# Reading a minibinder interface, one mutant at a time

An exposed stretch of β-sheet poses a double chemical problem. Its backbone amides and carbonyls need hydrogen-bond partners in a precise geometry, while its side chains present a patchwork of greasy, polar and charged groups. A binder has to suit both at once.

The target here is PHLOEM PROTEIN 2-LIKE A9-like, a protein from melon (*Cucumis melo*), and the binder is a 63-residue miniprotein.

Target sequence: MFTKFILITLHRKDPKSAVQLLQVSWLEVTCSTDKVEAGKTYKVGFNVSLQPDAFGWDDVEVFIMAKVGKKGNYFFKKTNLGKRSTSTKKFSVPDEGNLEIEIVAPQSSPGDCGLYFGLYEVWSGKWKGGLQIHDAFVEKVQTPI

Starting binder: NGIEMVIGVFIRLKNGKMFMVEDFDSEVSVFLDEDPTIEIPMSDLTEDERKDVYRLVKPFPTN

Modelled complex:
């Protein structure tokens, strides 16, 4: 039912398009880009912070999810934002290992190499707040030296 | 920077009404919570309701 919002995406012009969420129960951030190279691997995620009055994050898992192509399978990482509630500094999520994804079109849709990823908490029904979402990142993973 | 982002949230106003809200490109749109395909024009909200929506889903400040 609520997935009707997930894939309505528009081009963001400015990395200052961050938002402060004071009190919410459903959180769904959907991102896409076609500025990726086939065959390359990218790290994806979000730069966020918690305000001093942040609440409701201690007992929920927030998912960072990514896929290549509209018909691709999701890869994901989980994070618990409540572990960071004692600091207002920016941090990246996922914070327990990177979410890395290779740009390979799904077999069912060759040539569909768009990268789709997002930040989700749509299961708990719990009120939570004090989250700042500063930006999303898509960074090419360099071959180790 | 080539990344398109849409933020969708459920909110509850001080008066107890709940809405689905979408923030996209710093524009906020409001929808029925029970059927988020139905947009509620901002002009149909009261002034206090509009202020409350912007309080709860605040675009990152620009000075």
């Amino acid at each position: 039912m609520f997935t009707k919002f997930i894939l309505i995406t528009l081009h963001r012009k400015d990395p200052k398009s961050a938002v402060q969420l004071l009190q919410v129960s459903w959180l769904e951030v959907t991102c896409s880009t076609d500025k990726v190279e086939a065959g390359k691997t990218y790290k994806v995620g979000f730069n966020v912070s918690l305000q001093p009055d942040a609440f409701g994050w201690d007992d929920v898992e927030v998912f960072i999810m990514a896929k290549v192509g509209k018909k691709g399978n999701y890869f994901f990482k989980k994070t618990n934002l409540g572990k960071r509630s004692t600091s207002t500094k920016k941090f990246s999520v996922p914070d327990e290992g990177n979410l890395e994804i290779e740009i390979v079109a799904p077999q069912s849709s060759p040539g569909d190499c768009g990268l789709y990823f997002g930040l989700y908490e749509v299961w708990s029904g719990k009120w939570k707040g004090g989250l700042q979402i500063h930006d999303a990142f898509v960074e090419k993973v360099q071959t180790p030296i | 920077n080539g990344i398109e982002m849409v933020i969708g949230v459920f909110i509850r106003l001080k008066n107890g009404k709940m809405f689905m809200v979408e923030d996209f490109d710093s524009e906020v749109s409001v929808f029925l919570d029970e059927d988020p395909t139905i947009e509620i024009p901002m002009s149909d909200l009261t002034e206090d309701e509009r202020k409350d929506v912007y309080r709860l889903v605040k675009p990152f400040p620009t000075n």

In the starting design, the binder's first strand pairs with the target strand running from Ser25 to Ser32. A segment near the binder's C-terminus forms further backbone hydrogen bonds with target Ala18, Gln20 and Leu22.

Nothing here is measured: the structures are predicted, and every outcome reflects how a structure prediction model scores the interface. Each mutant is made from the running best and compared with it, beginning with the starting design.

## G8R

G8R ranks better than the starting design. Binder Gly8, in the first strand, offers only a backbone hydrogen bond to target Glu28. Arginine keeps that bond, lies against target Leu7 and Glu28, and forms a salt bridge with the glutamate. The gain plausibly comes from covering surface that glycine leaves bare, with a residue better suited to a strand, and the charge may help too. G8R is carried forward.

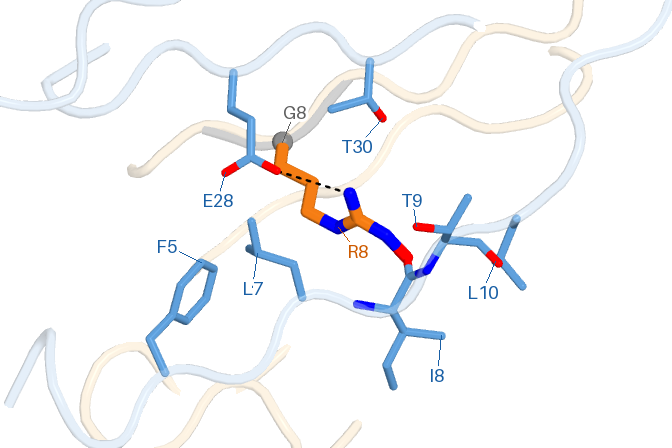
G8R, with the old residue in gray, the new side chain in orange and target residues, including Leu7 and Glu28, in blue. In every panel, a dashed line is a polar contact in that particular model; only those that persist from model to model count as bonds in the text.

## E22A+L56P

With E22A+L56P, the modelled interaction gets much weaker. Binder Glu22, in the second strand, has no consistent contact with the target, whereas binder Leu56, in the helix, shares a backbone hydrogen bond with target Leu22. The mutant cannot be placed reliably, so its contacts are unknown. Proline lacks an amide hydrogen and distorts helices, making it the likelier culprit, though the pair does not isolate it. Neither substitution is kept.

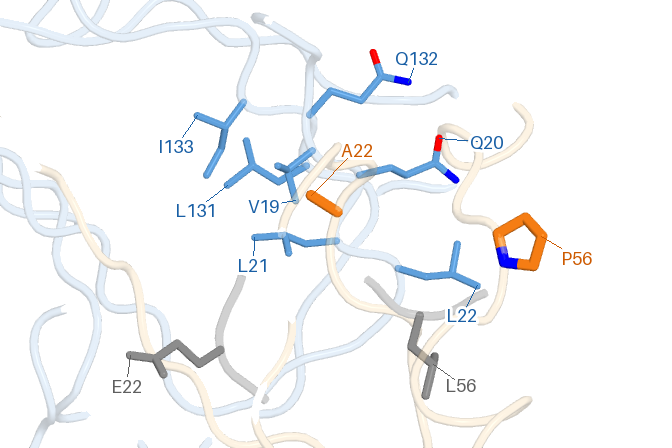
E22A+L56P laid onto the earlier design's pose, with target Gln20, Leu21 and Leu22 among the residues drawn.

## N1Y

N1Y is inferior by the score and is dropped. At the binder's N-terminus, Asn1 only grazes target Ala136, and tyrosine finds no lasting partner. The binder also shifts, and its Val9 loses contact with target Trp26. That movement may matter more than the faint terminal contact.

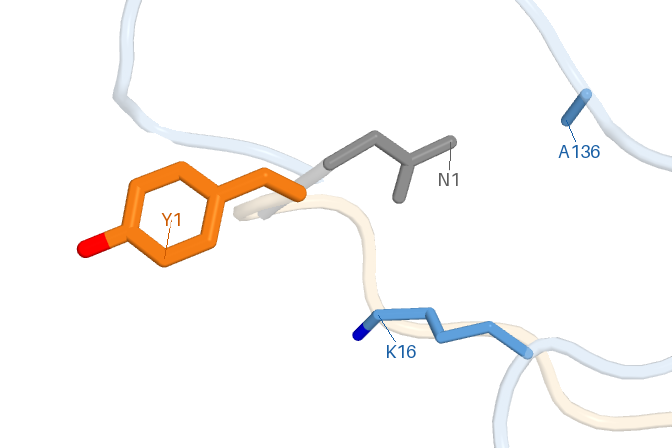
N1Y, shown with target Lys16 and Ala136.

## F10R+T62Q

F10R+T62Q ranks far better and becomes the running best. The contacts do not explain the size of the gain. Binder Arg10, like the phenylalanine before it, makes backbone hydrogen bonds with target Ser25 and Trp26 and rests against the tryptophan. In the binder's tail, Gln62 gives up threonine's marginal contact with target Ala18, and binder Val9 loses touch with target Trp26. A long cationic side chain can suit an aromatic neighbor, but this pair cannot assign the credit.

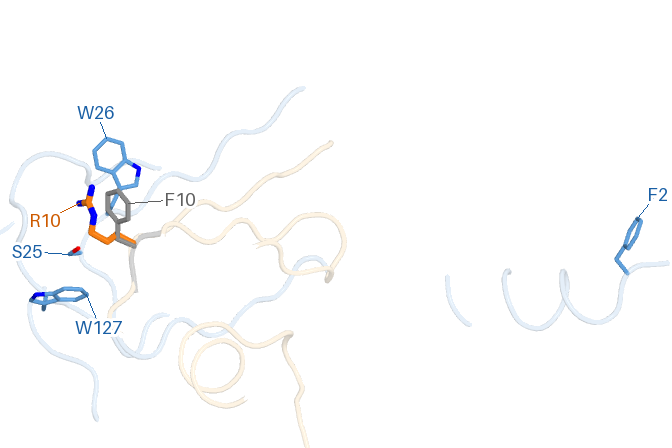
F10R beside target Phe2, Ser25, Trp26 and Trp127.

## R10K

R10K leaves the ranking about level. Binder Lys10 preserves the backbone bonds to target Ser25 and Trp26, along with the packing against Trp26. Arginine's guanidinium group therefore seems dispensable when another long, positive side chain replaces it. The running best keeps arginine.

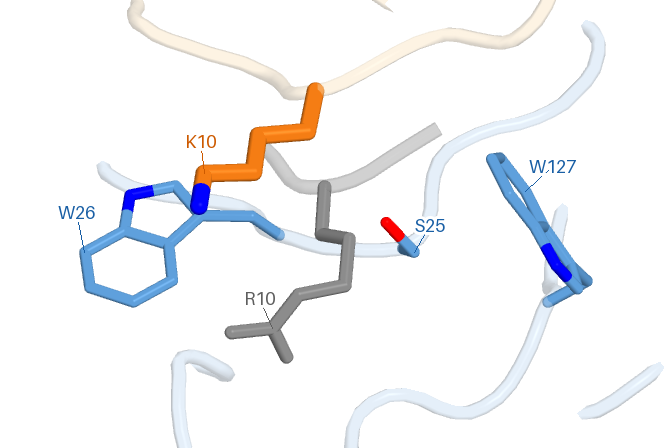
R10K next to target Ser25, Trp26 and Trp127.

## E4I+F60L

The modelled interaction gets stronger with E4I+F60L. Binder position 4 keeps its backbone bond to target Ser32. In the binder's C-terminal loop, Leu60 retains the backbone bond to target Ala18 and the contacts with target Ala18, Val19 and Gln132, while trading His134 for Gln20.

Elsewhere, binder Met5 and Asp25 gain hydrogen bonds to target Ser17. Asp25 also meets target Pro15, and Met5 leaves target Ala136. Isoleucine's β-branching may steady the strand, or leucine may fit its niche more comfortably. Both substitutions are carried forward.

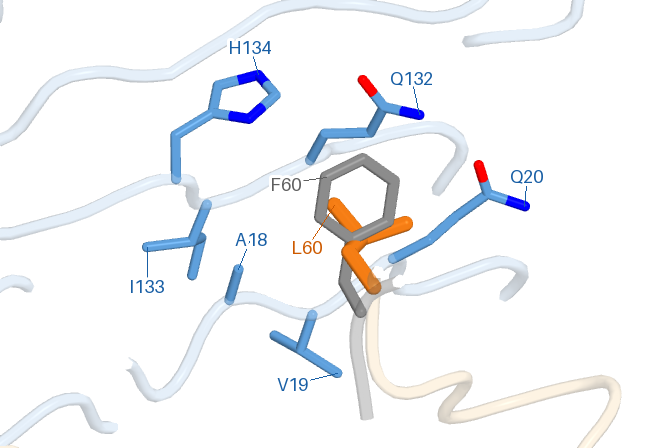
F60L among target Ala18, Val19, Gln20, Gln132 and His134.

## V6E+R10K

V6E+R10K ranks far worse and is discarded. Both binder positions hold their backbone bonds, Glu6 to target Thr30 and Lys10 to target Ser25 and Trp26. However, binder Met5 loses its bond to target Ser17 and returns to target Ala136, while binder Asp25 parts from target Pro15. Since R10K alone makes little difference in the preceding background, suspicion falls on V6E. Glutamate favors a strand less than valine does and is costlier to shield from water.

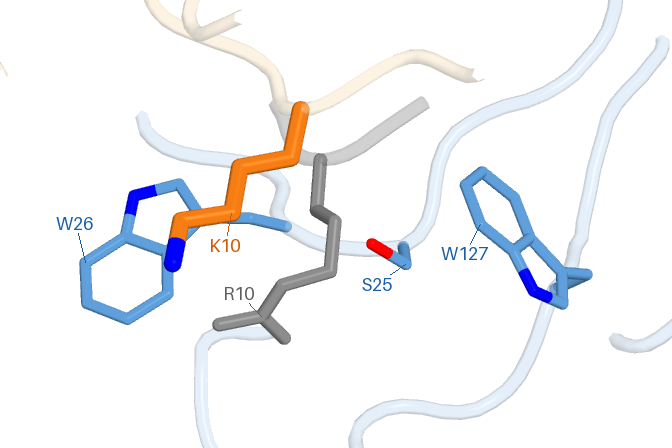
The R10K substitution of this pair, with target Ser25, Trp26 and Trp127.

## R10A

By the score, R10A is inferior to the running best. Binder Ala10 still bonds to the backbone of target Ser25 and Trp26 and still touches the tryptophan, so the partners are unchanged. A methyl group offers less surface than arginine and no charge, and either could account for the loss. Arginine stays.

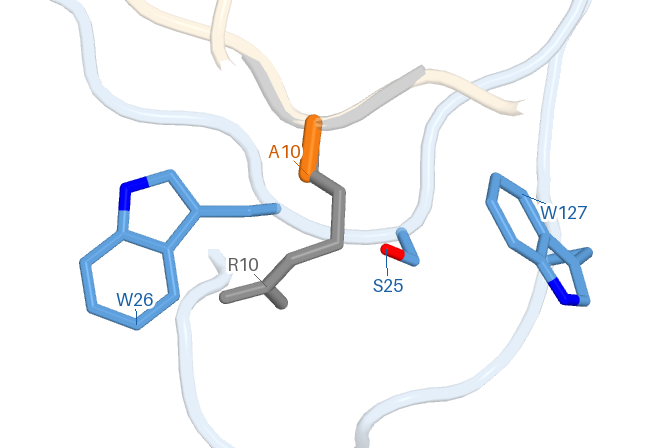
R10A facing target Ser25, Trp26 and Trp127.

## I4E+L56Y

I4E+L56Y makes the modelled interaction much weaker. Binder Glu4 maintains the backbone bond to target Ser32, but binder Tyr56 loses both the backbone bond and the packing that leucine has with target Leu22. The binder moves, and its Met5 separates from target Ser17 and Phe46. The bulky ring may fit poorly, although the return to glutamate could also contribute. Neither is kept.

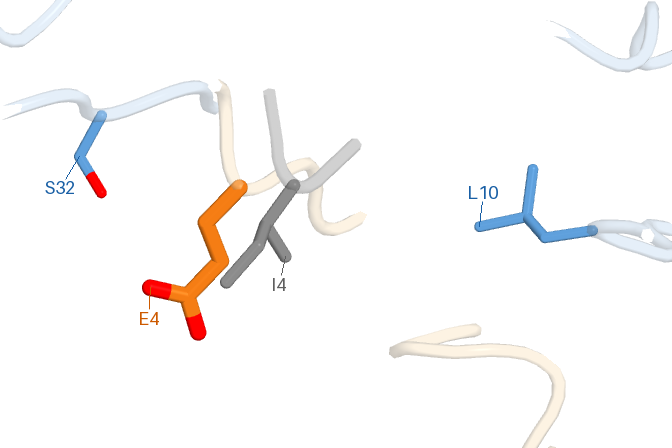
I4E, drawn with target Leu10 and Ser32.

## N1M+V6E

N1M+V6E ranks worse, leaving the running best unchanged. Binder Asn1 hydrogen-bonds to target Asp14 in this background, whereas methionine only brushes target Asp14, Lys35 and Val138. Binder Glu6 keeps its backbone bond to target Thr30 and adds packing and a hydrogen bond with target Thr9. Binder Phe24 reaches target Arg12, but binder Met5 loses its bond to target Ser17. A new hydrogen bond need not repay the cost of removing water from a carboxylate, though either substitution could be responsible here.

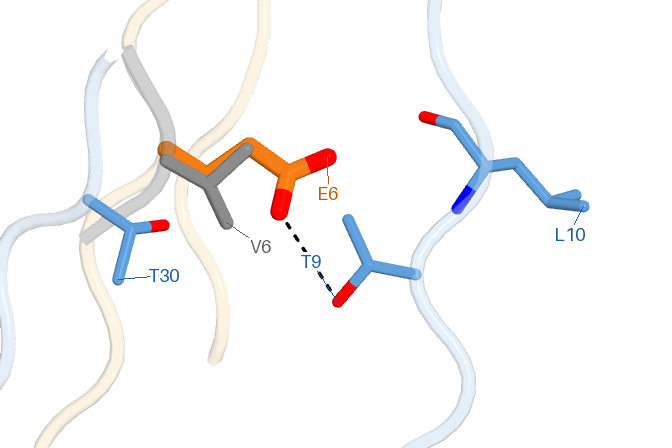
V6E near target Thr9, Leu10 and Thr30.

## S26G+L56Y

S26G+L56Y is far inferior by the score and is set aside. Binder Ser26, in a loop, hydrogen-bonds to the backbone of target Lys16, and glycine exchanges that for a glancing contact with target Arg12. This time binder Tyr56 preserves the bond and packing with target Leu22. Yet the binder again shifts, with its Met5 moving from target Ser17 to Ala136 and its Asp25 leaving target Pro15. A looser loop, an awkward tyrosine or both could explain the result.

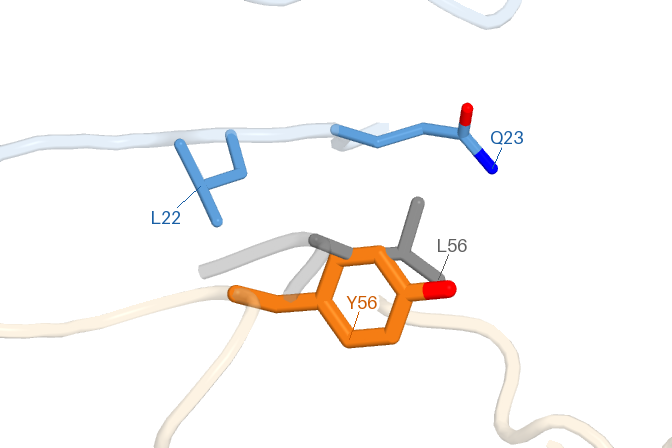
L56Y beside target Leu22 and Gln23.

## M5E+D25H

The modelled interaction weakens with M5E+D25H. Binder Met5 lies against a largely hydrophobic patch that includes target Val29, Cys31, Phe46 and Ile133. Glutamate abandons it and bonds to target Thr30 and Ser32 instead. Binder Ile4 moves onto target Val29, Cys31 and Asp135, losing its bond to Ser32, and binder Gly2 releases target Thr33.

This looks like a strand slipping in register to keep a charge out of a greasy patch. Binder His25 also loses aspartate's hold on target Pro15 and Ser17, retaining only a faint contact with the serine, so the blame may be shared. The pair is dropped.

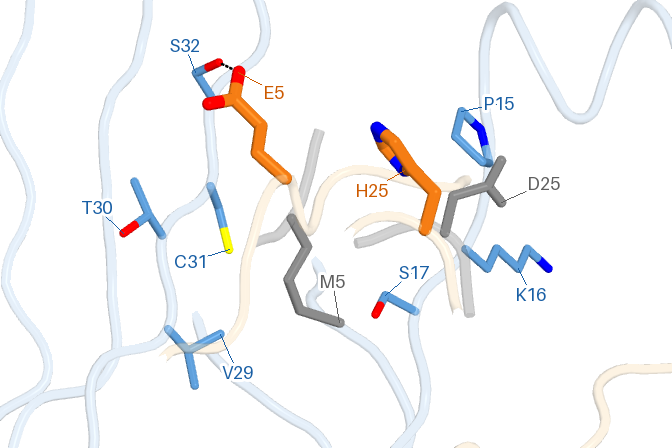
M5E+D25H with target Pro15 to Ser17 and Val29 to Ser32.

## R10I

R10I ranks worse and is not kept. Binder Ile10 has the same local partners as arginine, target Ser25 and Trp26. Farther away, binder Met5 loses target Ser17 and Phe46, while binder Phe24 gains target His11. Taken with alanine and lysine, this suggests that the position benefits from reach or positive charge more than from hydrophobic bulk.

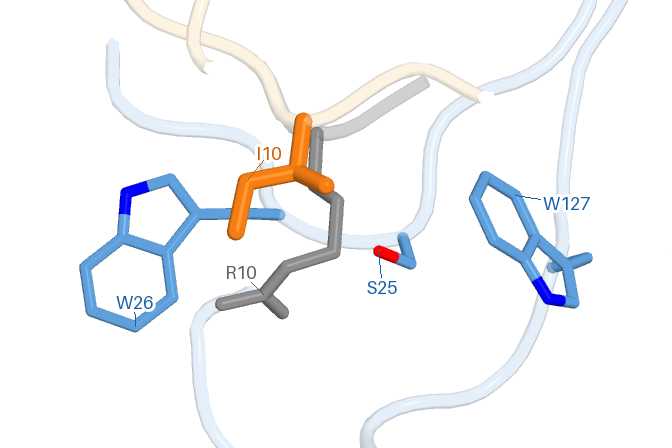
R10I alongside target Ser25, Trp26 and Trp127.

## D23V

D23V is superior by the score and joins the running best. Binder position 23, in the second strand, only skims target Ser17 and Val19 with either side chain, so the contacts offer no clear explanation. Valine may stabilize the strand, or it may help by removing a charge near the nonpolar target Val19.

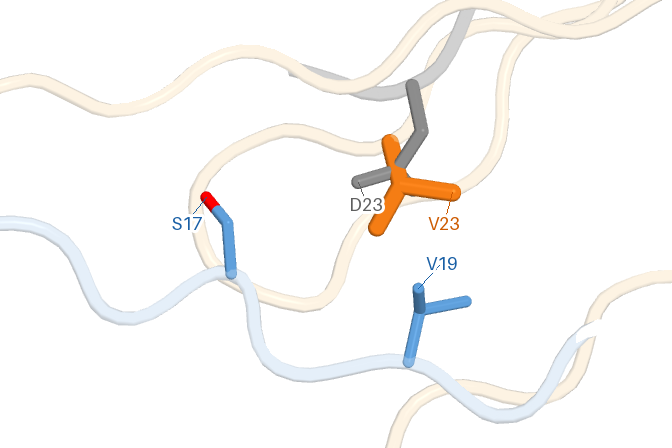
D23V near target Ser17 and Val19.

## R10K on the D23V background

Tested again, R10K leaves the modelled interaction essentially unchanged. Binder Lys10 reproduces arginine's contacts with target Ser25 and Trp26, and binder Val23 settles against target Ser17. Agreement across backgrounds supports treating the two cationic residues as interchangeable here. Arginine remains in place.

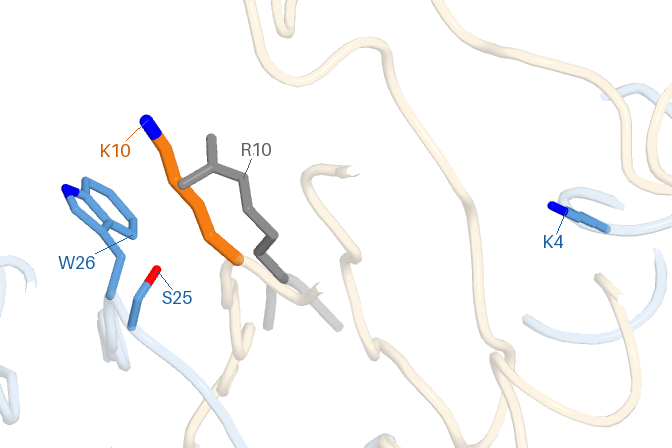
R10K with target Lys4, Ser25 and Trp26.

## G2K

G2K ranks about the same as the running best and is not adopted. In the binder's N-terminal loop, Gly2 makes backbone hydrogen bonds to target Asp14 and Thr33, and lysine retains only the latter. The position appears to have room for a long side chain without profiting from it.

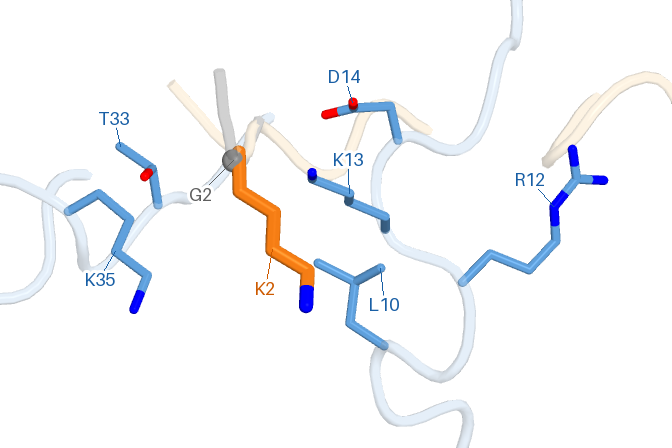
G2K amid target residues including Asp14, Thr33 and Lys35.

## R8F+Q62T

R8F+Q62T is roughly equivalent by the score. Binder Phe8 loses the salt bridge to target Glu28 but keeps the backbone bond and packing there, and adds contact with target Phe5. Binder Thr62 touches target Lys16, as glutamine does, and also reaches target Ala18. Aromatic packing may stand in for the ion pair, although the two substitutions could be offsetting each other. Neither is carried forward.

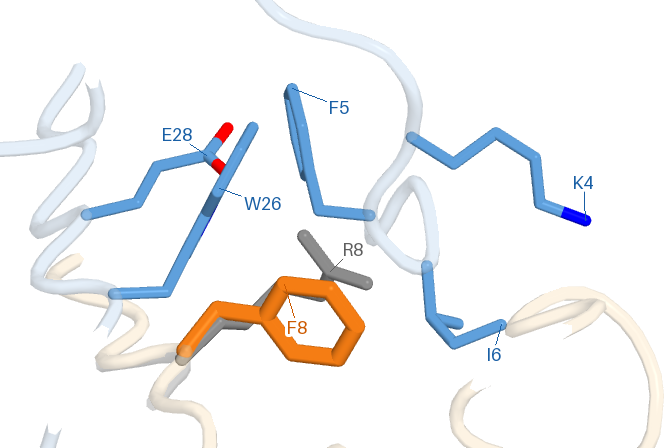
R8F with target residues including Phe5, Trp26 and Glu28.

## The best design: E4I+G8R+F10R+D23V+F60L+T62Q

The best design in the series ranks far better than the start, and its interface is predicted with confidence.

Final binder: NGIIMVIRVRIRLKNGKMFMVEVFDSEVSVFLDEDPTIEIPMSDLTEDERKDVYRLVKPLPQN

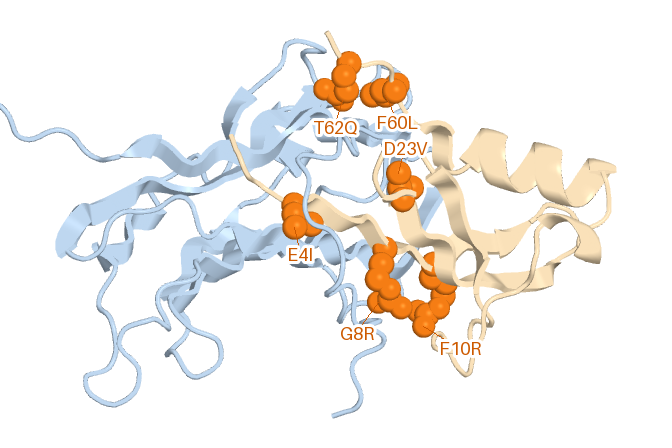
The whole final complex, with the target in pale blue, the binder in pale orange and side chains that differ from the start as orange spheres.

## What this target wants from a binder

The predictions favor a well-registered strand, with binder positions 4, 6, 8 and 10 pairing along the target backbone from Ser32 to Ser25. The alternating binder residues Ile3, Met5, Ile7 and Val9 cover a largely hydrophobic surface that includes target Val19, Leu21, Val29, Cys31 and Phe117. Binder Leu56, Lys58 and Leu60 form another backbone seam with target Leu22, Gln20 and Ala18, while binder Asp25 and Ser26 hold the target loop from Pro15 to Ser17.

The clearest side-chain preference is for arginine or lysine at binder position 10, beside target Trp26, over alanine or isoleucine. Binder position 8 does better with arginine than with glycine, and phenylalanine looks like a possible alternative. Valine is favored over aspartate at binder position 23, and binder Ile4 and Leu60 are favored as a pair.

The predictions argue against tyrosine at the binder's N-terminus. With less certainty, because these changes come only in pairs, they also disfavor glutamate at binder positions 5 and 6, proline or tyrosine at 56, and histidine at 25 or glycine at 26. Overall, they favor keeping both backbone seams intact and the hydrophobic face of the binder's first strand free of charge.